User: A phenylalanine lies on a strand of an MmpS family membrane protein from Streptomyces, in a site that also takes in aspartate-bearing loops. How do replacements in a 91-residue minibinder fare there?

Target: MSLQTRRRSRGTLYLALGGLAVACLGFGGGLWAKDHTVWFKRLRGGNAWFLTYQGGAVGGQGQATAVRYRFNPDSFQPVHHIARLGRTPLPWSAHALVNTGEVARVEVAPDAHTVATCRILLDDVRVVAEGRSPAPGRPAVCQVTTSSTPEKWPR

Starting binder: SAHRSEAQLRLIREARAAVRRKLEELARERPGVRNVRELAKAIVREGKESQYLADLYGFIQGNFDLPPEDIVEVLEEVQELFREARRALAA

Co-folded model of the target and the binder:
């Protein structure tokens, strides 16, 4: 798929094309959101973040009885899902899409004798949330509210 | 992901090919970048991997009828490209 836009318009052409672009977005937005809005998202820049959730165990290896994490299956819709995993070896990781302005969250529920850890990473290198179980057998919970300015995300 | 139909596996292969072509297109459009490897280095230098991966997620979602877990799988190749770029920049 390609857009046939070779150069930016000048003066009066910008106004005419800008008016048409706004009309097309208003008319097509509701009908096209699921299938045909990729180029519109590209024009505005990113509206979601591709993050890494990690779960671990103090001592290196362990088992989680459950792992749950929040993600947005559709970068254009404000609908989130919770992925729910049963028994999962630790360390564990997964990638997930989280829309800008939404909460990224992971919960790692370990075996009774394990202290779990969690992390959320941006770009696979920057830890933007980190946590651990308050006691063996209790869940580790990590979350961050995303925004357009990741350098300002709370820890 | 264990019991995918042949049709779904074909869609995954097609999505991978489309992503490769999209990356080649982005590389051609960027001044000072000659190929996809140089594009990946530029993206990593700018700290924009997550943003590009999210944009590619939207591209796949908009062009292929794939569930989220398969879209993430398609993007594993791009994540490896970024890891290679990071290693190259560290050397």
């Amino acid at each position: 798929m390609s857009l046939q836009t070779r150069r930016r318009s000048r003066g009066t052409l910008y106004l005419a094309l800008g008016g048409l672009a706004v009309a097309c977005l208003g008319f097509g937005g509701g009908l096209w959101a699921k299938d045909h809005t990729v180029w519109f998202k590209r024009l505005r820049g990113g509206n979601a973040w591709f993050l890494t959730y990690q779960g671990g165990a103090v001592g290196g290896q362990g088992q989680a009885t459950a792992v749950r994490y929040r993600f947005n299956p559709d970068s254009f819709q404000p609908v989130h899902h919770i992925a729910r995993l049963g028994r999962t070896p630790l360390p564990w990781s997964a990638h997930a899409l989280v829309n800008t302005g939404e909460v990224a969250r992971v919960e790692v529920a370990p075996d009774a004798h394990t202290v779990a850890t969690c992390r959320i990473l941006l770009d696979d290198v920057r830890v933007v949330a980190e946590g651990r179980s308050p006691a063996p057998g209790r869940p580790a919970v990590c979350q961050v509210t995303t925004s357009s300015t990741p350098e300002k995300w709370p820890r | 992901s264990a019991h995918r139909s042949e049709a779904q596996l074909r869609l995954i292969r097609e999505a991978r090919a489309a992503v490769r072509r999209k990356l080649e297109e982005l590389a051609r459009e960027r001044p000072g970048v000659r190929n996809v490897r140089e594009l990946a280095k530029a993206i990593v230098r700018e700290g924009k991997e997550s943003q590009y991966l999210a944009d590619l997620y939207g591209f796949i979602q908009g062009n292929f009828d794939l569930p989220p877990e398969d879209i993430v799988e398609v993007l594993e190749e791009v994540q490896e490209l970024f890891r290679e770029a990071r290693r190259a920049l560290a050397a």

Reply: All the structures and outcomes here come from computation, with nothing measured in an experiment. Each mutant is compared with the working design, the best so far, and every replacement is in the binder.

User: E49, in helix 3, lies against target D123, and L75, in helix 4, rests on target F50. What do E49A and L75M do together?

Reply: The mutant is predicted to bind far more tightly and becomes the working design. A49 and M75 keep those partners, while binder S50 gains a backbone-to-backbone hydrogen bond with F50. Removing repulsion between neighboring acids probably helps, though neither replacement is tested alone.

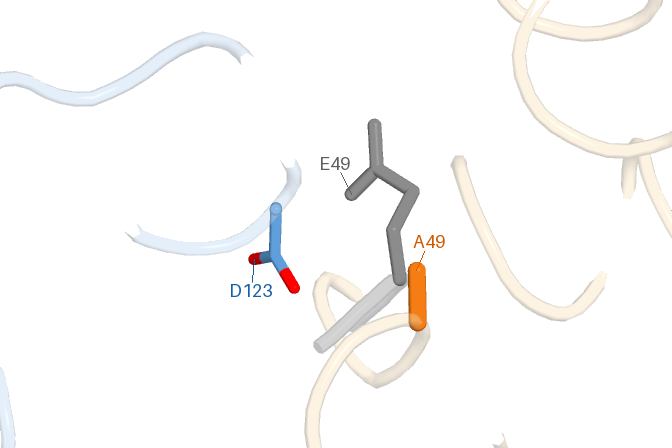
E49A beside D123, with the old side chain gray, the new one orange and target residues blue. These views use one predicted model apiece and draw its polar contacts as dashes; the text goes by what most predictions agree on, which may be fewer bonds.

User: P68, in helix 4, touches target F71 and P73. What about P68F?

Reply: It ranks far worse and is dropped. F68 touches the same residues, but binder S50 loses its new bond and binder V72 leaves target F50. The bulky ring may shift the whole binder.

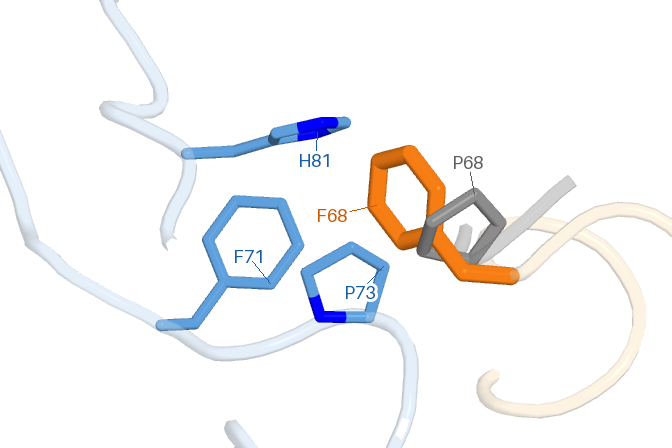
P68F with target F71, P73 and H81.

User: Q61, in helix 3, hydrogen-bonds to target D74 and the S75 backbone. And Q61L?

Reply: The ranking hardly moves, so Q61 stays. Leucine gives up those bonds and packs against D74 and target F76, perhaps an even trade.

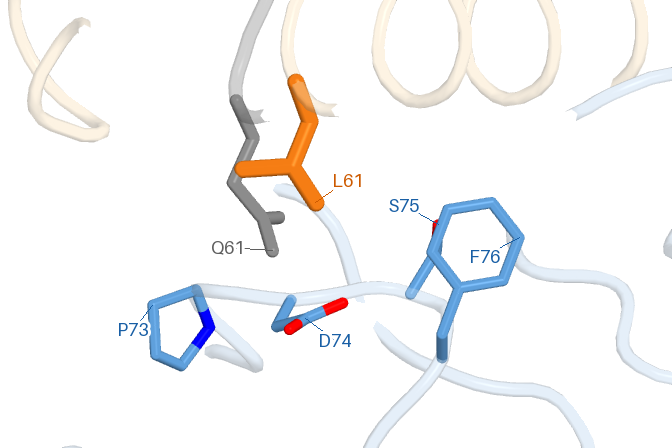
Q61L with target P73, D74, S75 and F76.

User: Next come L56K and Q79R. L56 has no steady partner; Q79, in helix 4, touches target F50 and hydrogen-bonds to target H95.

Reply: Predicted binding is much weaker, and both are discarded. R79 keeps those contacts and adds a salt bridge to target D124, yet binder S50 loses its backbone-to-backbone bond. K56 finds no partner, but might unsettle helix 3 by removing a hydrophobic side chain.

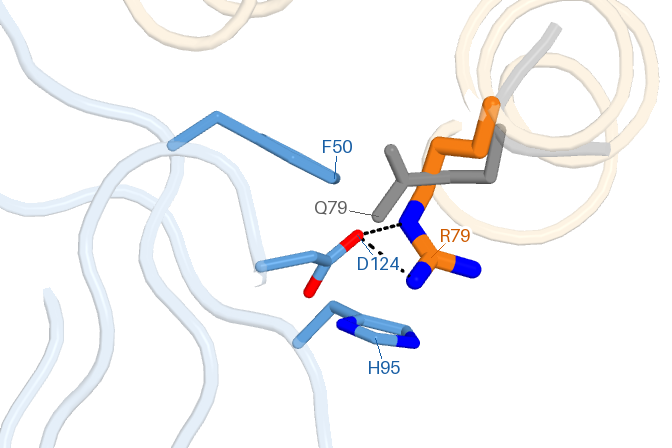
Q79R with target F50, H95 and D124.

User: Loop residue G47 grazes target D123, and P68 meets target F71 and P73. How do G47K and P68I fare?

Reply: This pair ranks far worse and is not kept. K47 has no steady contact, and I68 retains proline's partners. Binder Y57 and Q61 lose hydrogen bonds to target P73 and D74, respectively, suggesting a shift that either replacement could cause.

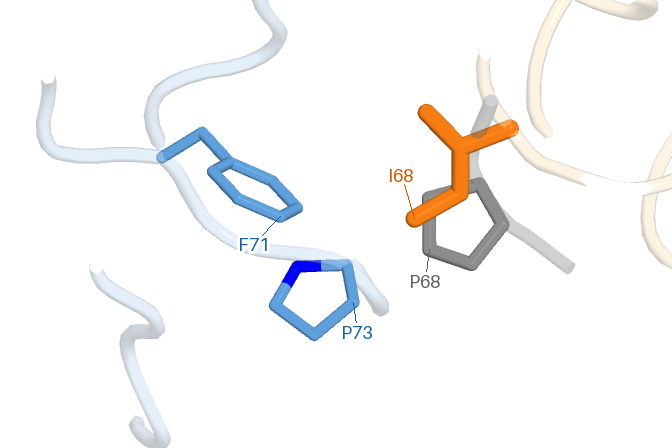
P68I with target F71 and P73.

User: A54, in helix 3, presses on target A48 and W49. What happens with A54G?

Reply: It is predicted to bind more tightly and joins the working design. G54 only brushes target A48, F50 and L97, while binder S50 and Q61 gain hydrogen bonds to target D123 and S75. Losing the methyl may let the helix settle against the strand.

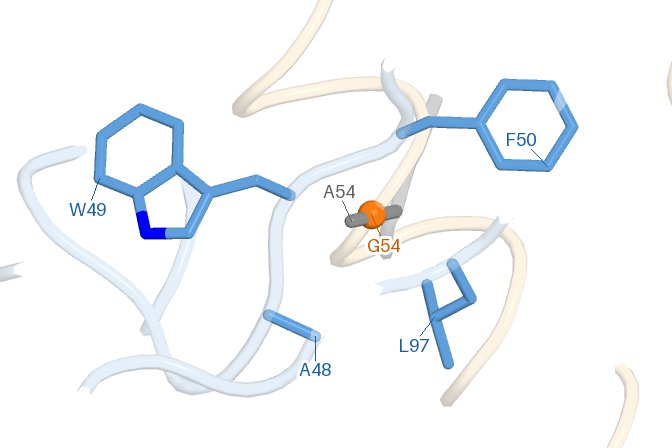
A54G with target A48, W49, F50 and L97.

User: G62, also in helix 3, has no lasting contact. What of G62L?

Reply: The mutant ranks better, so L62 is carried forward. It reaches target F76, probably covering part of that hydrophobic ring, and leucine also suits a helix better than glycine. Binder E76 and R83 now engage target H95, while Q79 moves to target D124.

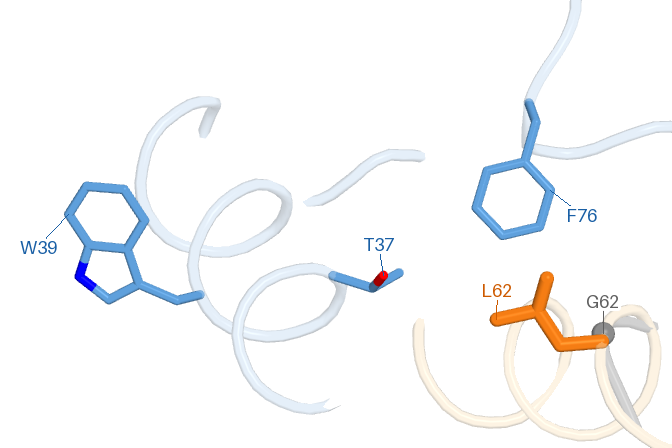
G62L with target T37, W39 and F76.

User: K48 skims target D123, and A49 rests on it with a backbone hydrogen bond. Do K48R and A49G matter?

Reply: Predicted binding is about the same, and neither is adopted. R48 reaches target P150, while G49 loses the packing but keeps the bond, which needs no side chain.

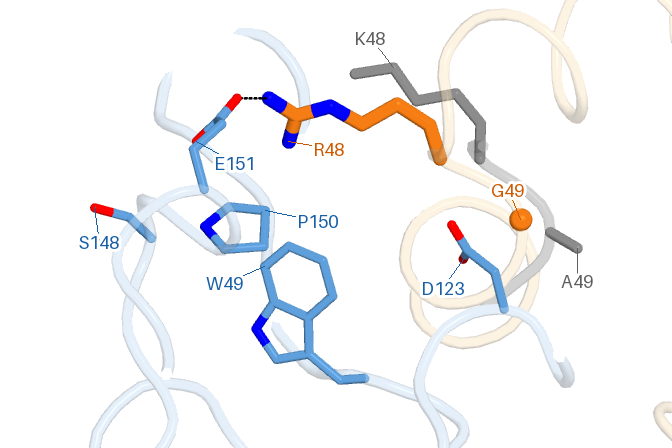
K48R and A49G with target W49, D123, S148, P150 and E151.

User: S5, in a loop, and A88, in helix 4, have no steady target partners. What about S5T with A88E?

Reply: They rank level with the working design, which stays as it is. Both new residues also lie off the interface, likely explaining the tie.

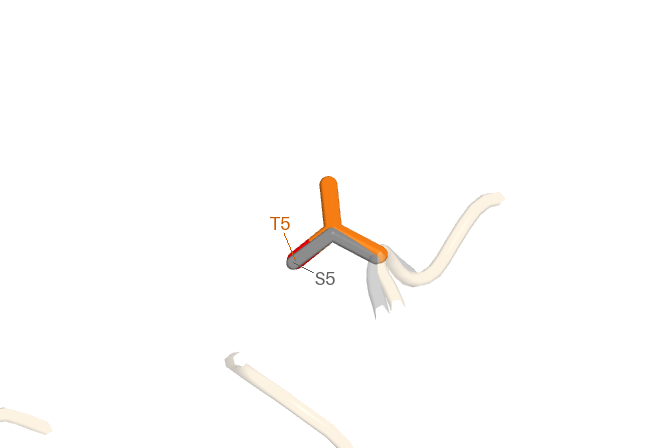
S5T, with no target residue near enough to draw.

User: And A49G alone, where alanine leans on target D123?

Reply: It ranks about the same, so A49 remains. The backbone bond survives, and the methyl's packing appears dispensable.

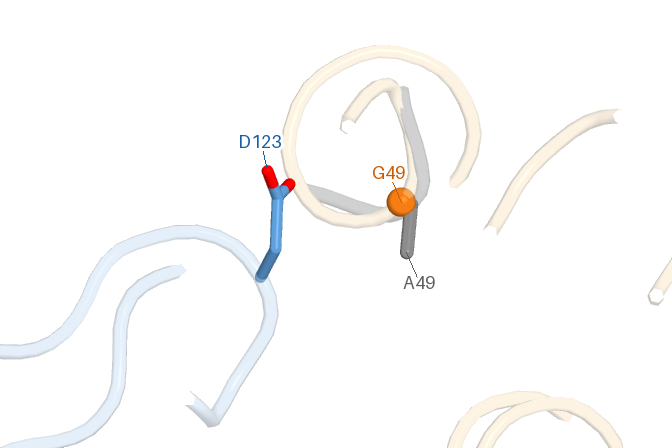
A49G beside target D123.

User: How about A49K, at that same contact with target D123?

Reply: Weaker binding is predicted, and it is set aside. K49 keeps alanine's contacts and forms a salt bridge with target D124, but binder E76 and R83 let go of target H95. This position seems to favor smallness over a complementary charge.

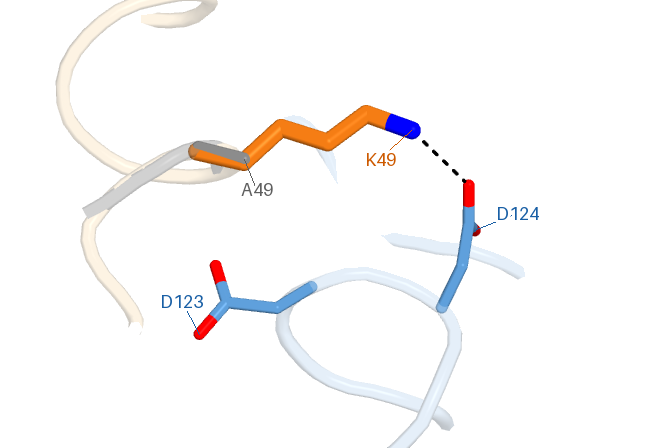
A49K with target D123 and D124.

User: K48 lightly touches target D123, and V72, in helix 4, sits on target F50. What do K48E and V72E bring?

Reply: The mutant ranks worse and is dropped. Both keep their partners, putting one carboxylate near an aspartate and another against an aromatic ring. Either mismatch could be responsible.

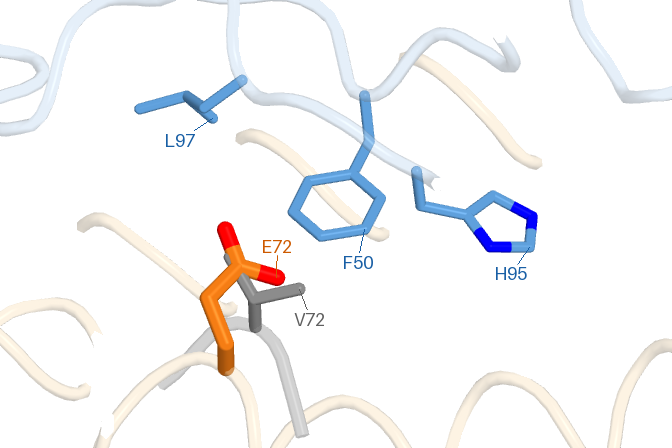
V72E with target F50, H95 and L97.

User: L53, in helix 3, covers target F50, and Q79 lies against target D124. What about L53N with Q79D?

Reply: They are predicted to bind more weakly, so neither stays. N53 still meets F50, and D79 hydrogen-bonds to target H95 but sits near the like charge of D124. Poorer hydrophobic cover and repulsion are both plausible costs.

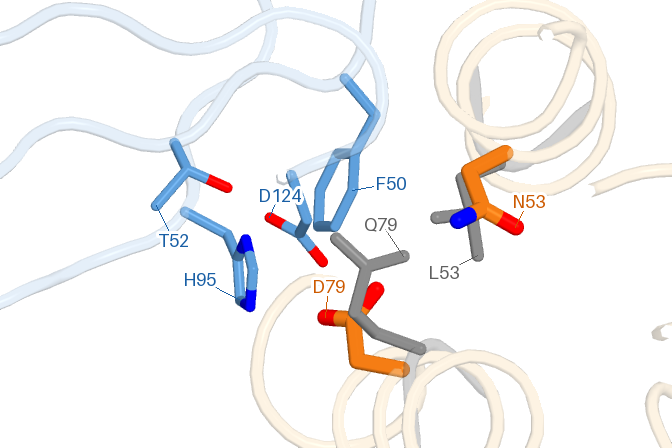
Q79D and L53N with target F50, T52, H95 and D124.

User: Q51, in helix 3, packs against target W49, and L53 against target F50. How do Q51F and L53Y do?

Reply: They rank far worse and are discarded. The prediction gives no reliable placement for the binder, so new contacts are unknown. The added rings may crowd the strand.

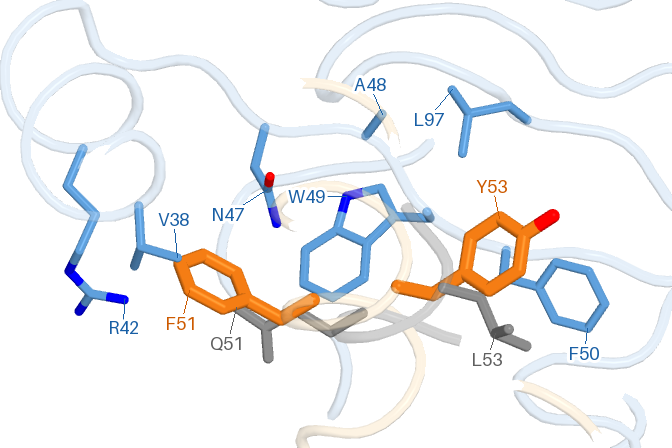
Q51F and L53Y with target V38, R42, N47, A48, W49, F50 and L97.

User: G54 is just within reach of target A48, F50 and L97. What does G54A do now?

Reply: It ranks worse, and glycine stays. Alanine again packs on target A48 and W49, while binder E76 and R83 lose target H95. Even a methyl seems to be in the way.

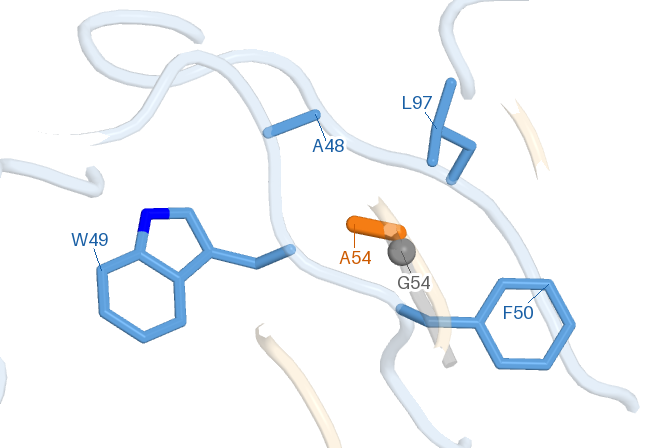
G54A with target A48, W49, F50 and L97.

User: And G47A with G54L, where the glycines graze target D123 and the target F50 region, respectively?

Reply: Far weaker binding is predicted, and both are rejected. No dependable bound arrangement emerges. Crowding by leucine would fit the alanine result, although G47A may contribute.

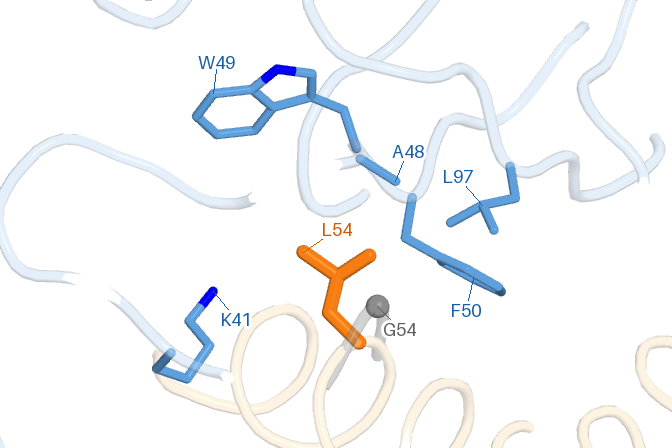
G54L with target K41, A48, W49, F50 and L97.

User: S50, in helix 3, hydrogen-bonds to the backbones of target F50 and D123 and touches target L122. What about S50Q with G47T, at the glycine skimming D123?

Reply: The pair ranks far worse and is not kept. T47 has no steady partner. Q50 touches more of the target, including W49, but loses the backbone-to-backbone bond, and binder A49 leaves D123. Glutamine may be too long, or the loop may need glycine's flexibility.

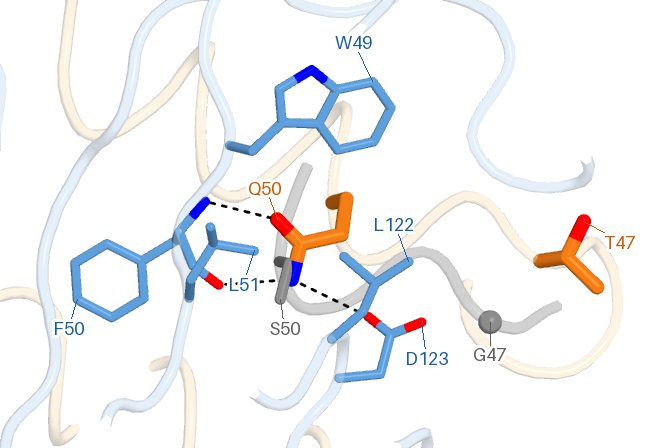
S50Q and G47T with target W49, F50, L51, L122 and D123.

User: Which design is best overall, and what does this target want?

Reply: The best carries E49A, L75M, A54G and G62L. It ranks far better than the start, with a confidently predicted interface.

Best design: SAHRSEAQLRLIREARAAVRRKLEELARERPGVRNVRELAKAIVREGKASQYLGDLYGFIQLNFDLPPEDIVEVMEEVQELFREARRALAA

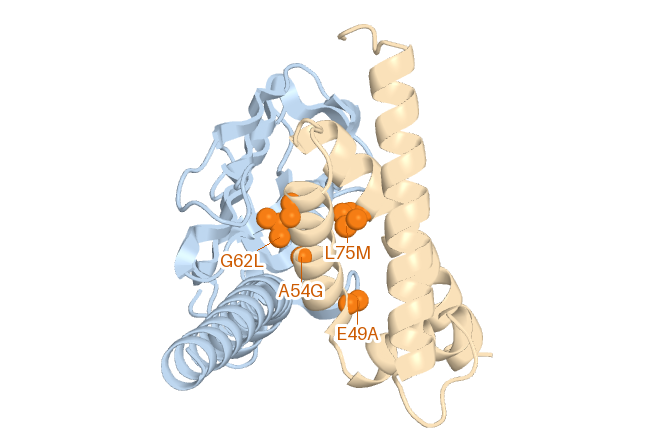
The whole final complex, with the target pale blue, the binder pale orange and side chains that differ from the start as orange spheres.

The predictions favor hydrophobic cover for target F50, from binder L53, V72 and M75, and a leucine at binder position 62 for target F76. They favor small residues where helix 3 comes closest: alanine or glycine at 49, glycine at 54, and serine at 50, bonding to the target backbone. Binder Y57 and Q61 hold the target loop from P73 to F76, though leucine serves equally at 61. Binder E76, Q79, R83 and R86 meet target H95 and the D123 to V125 stretch.

They disfavor lysine at binder position 49, added bulk at 54, and phenylalanine in place of P68. Evidence against acids near target D123 and D124, or against replacing binder G47, comes only from paired replacements. An extra salt bridge is no guarantee of tighter predicted binding: close fit along the strand appears to matter more.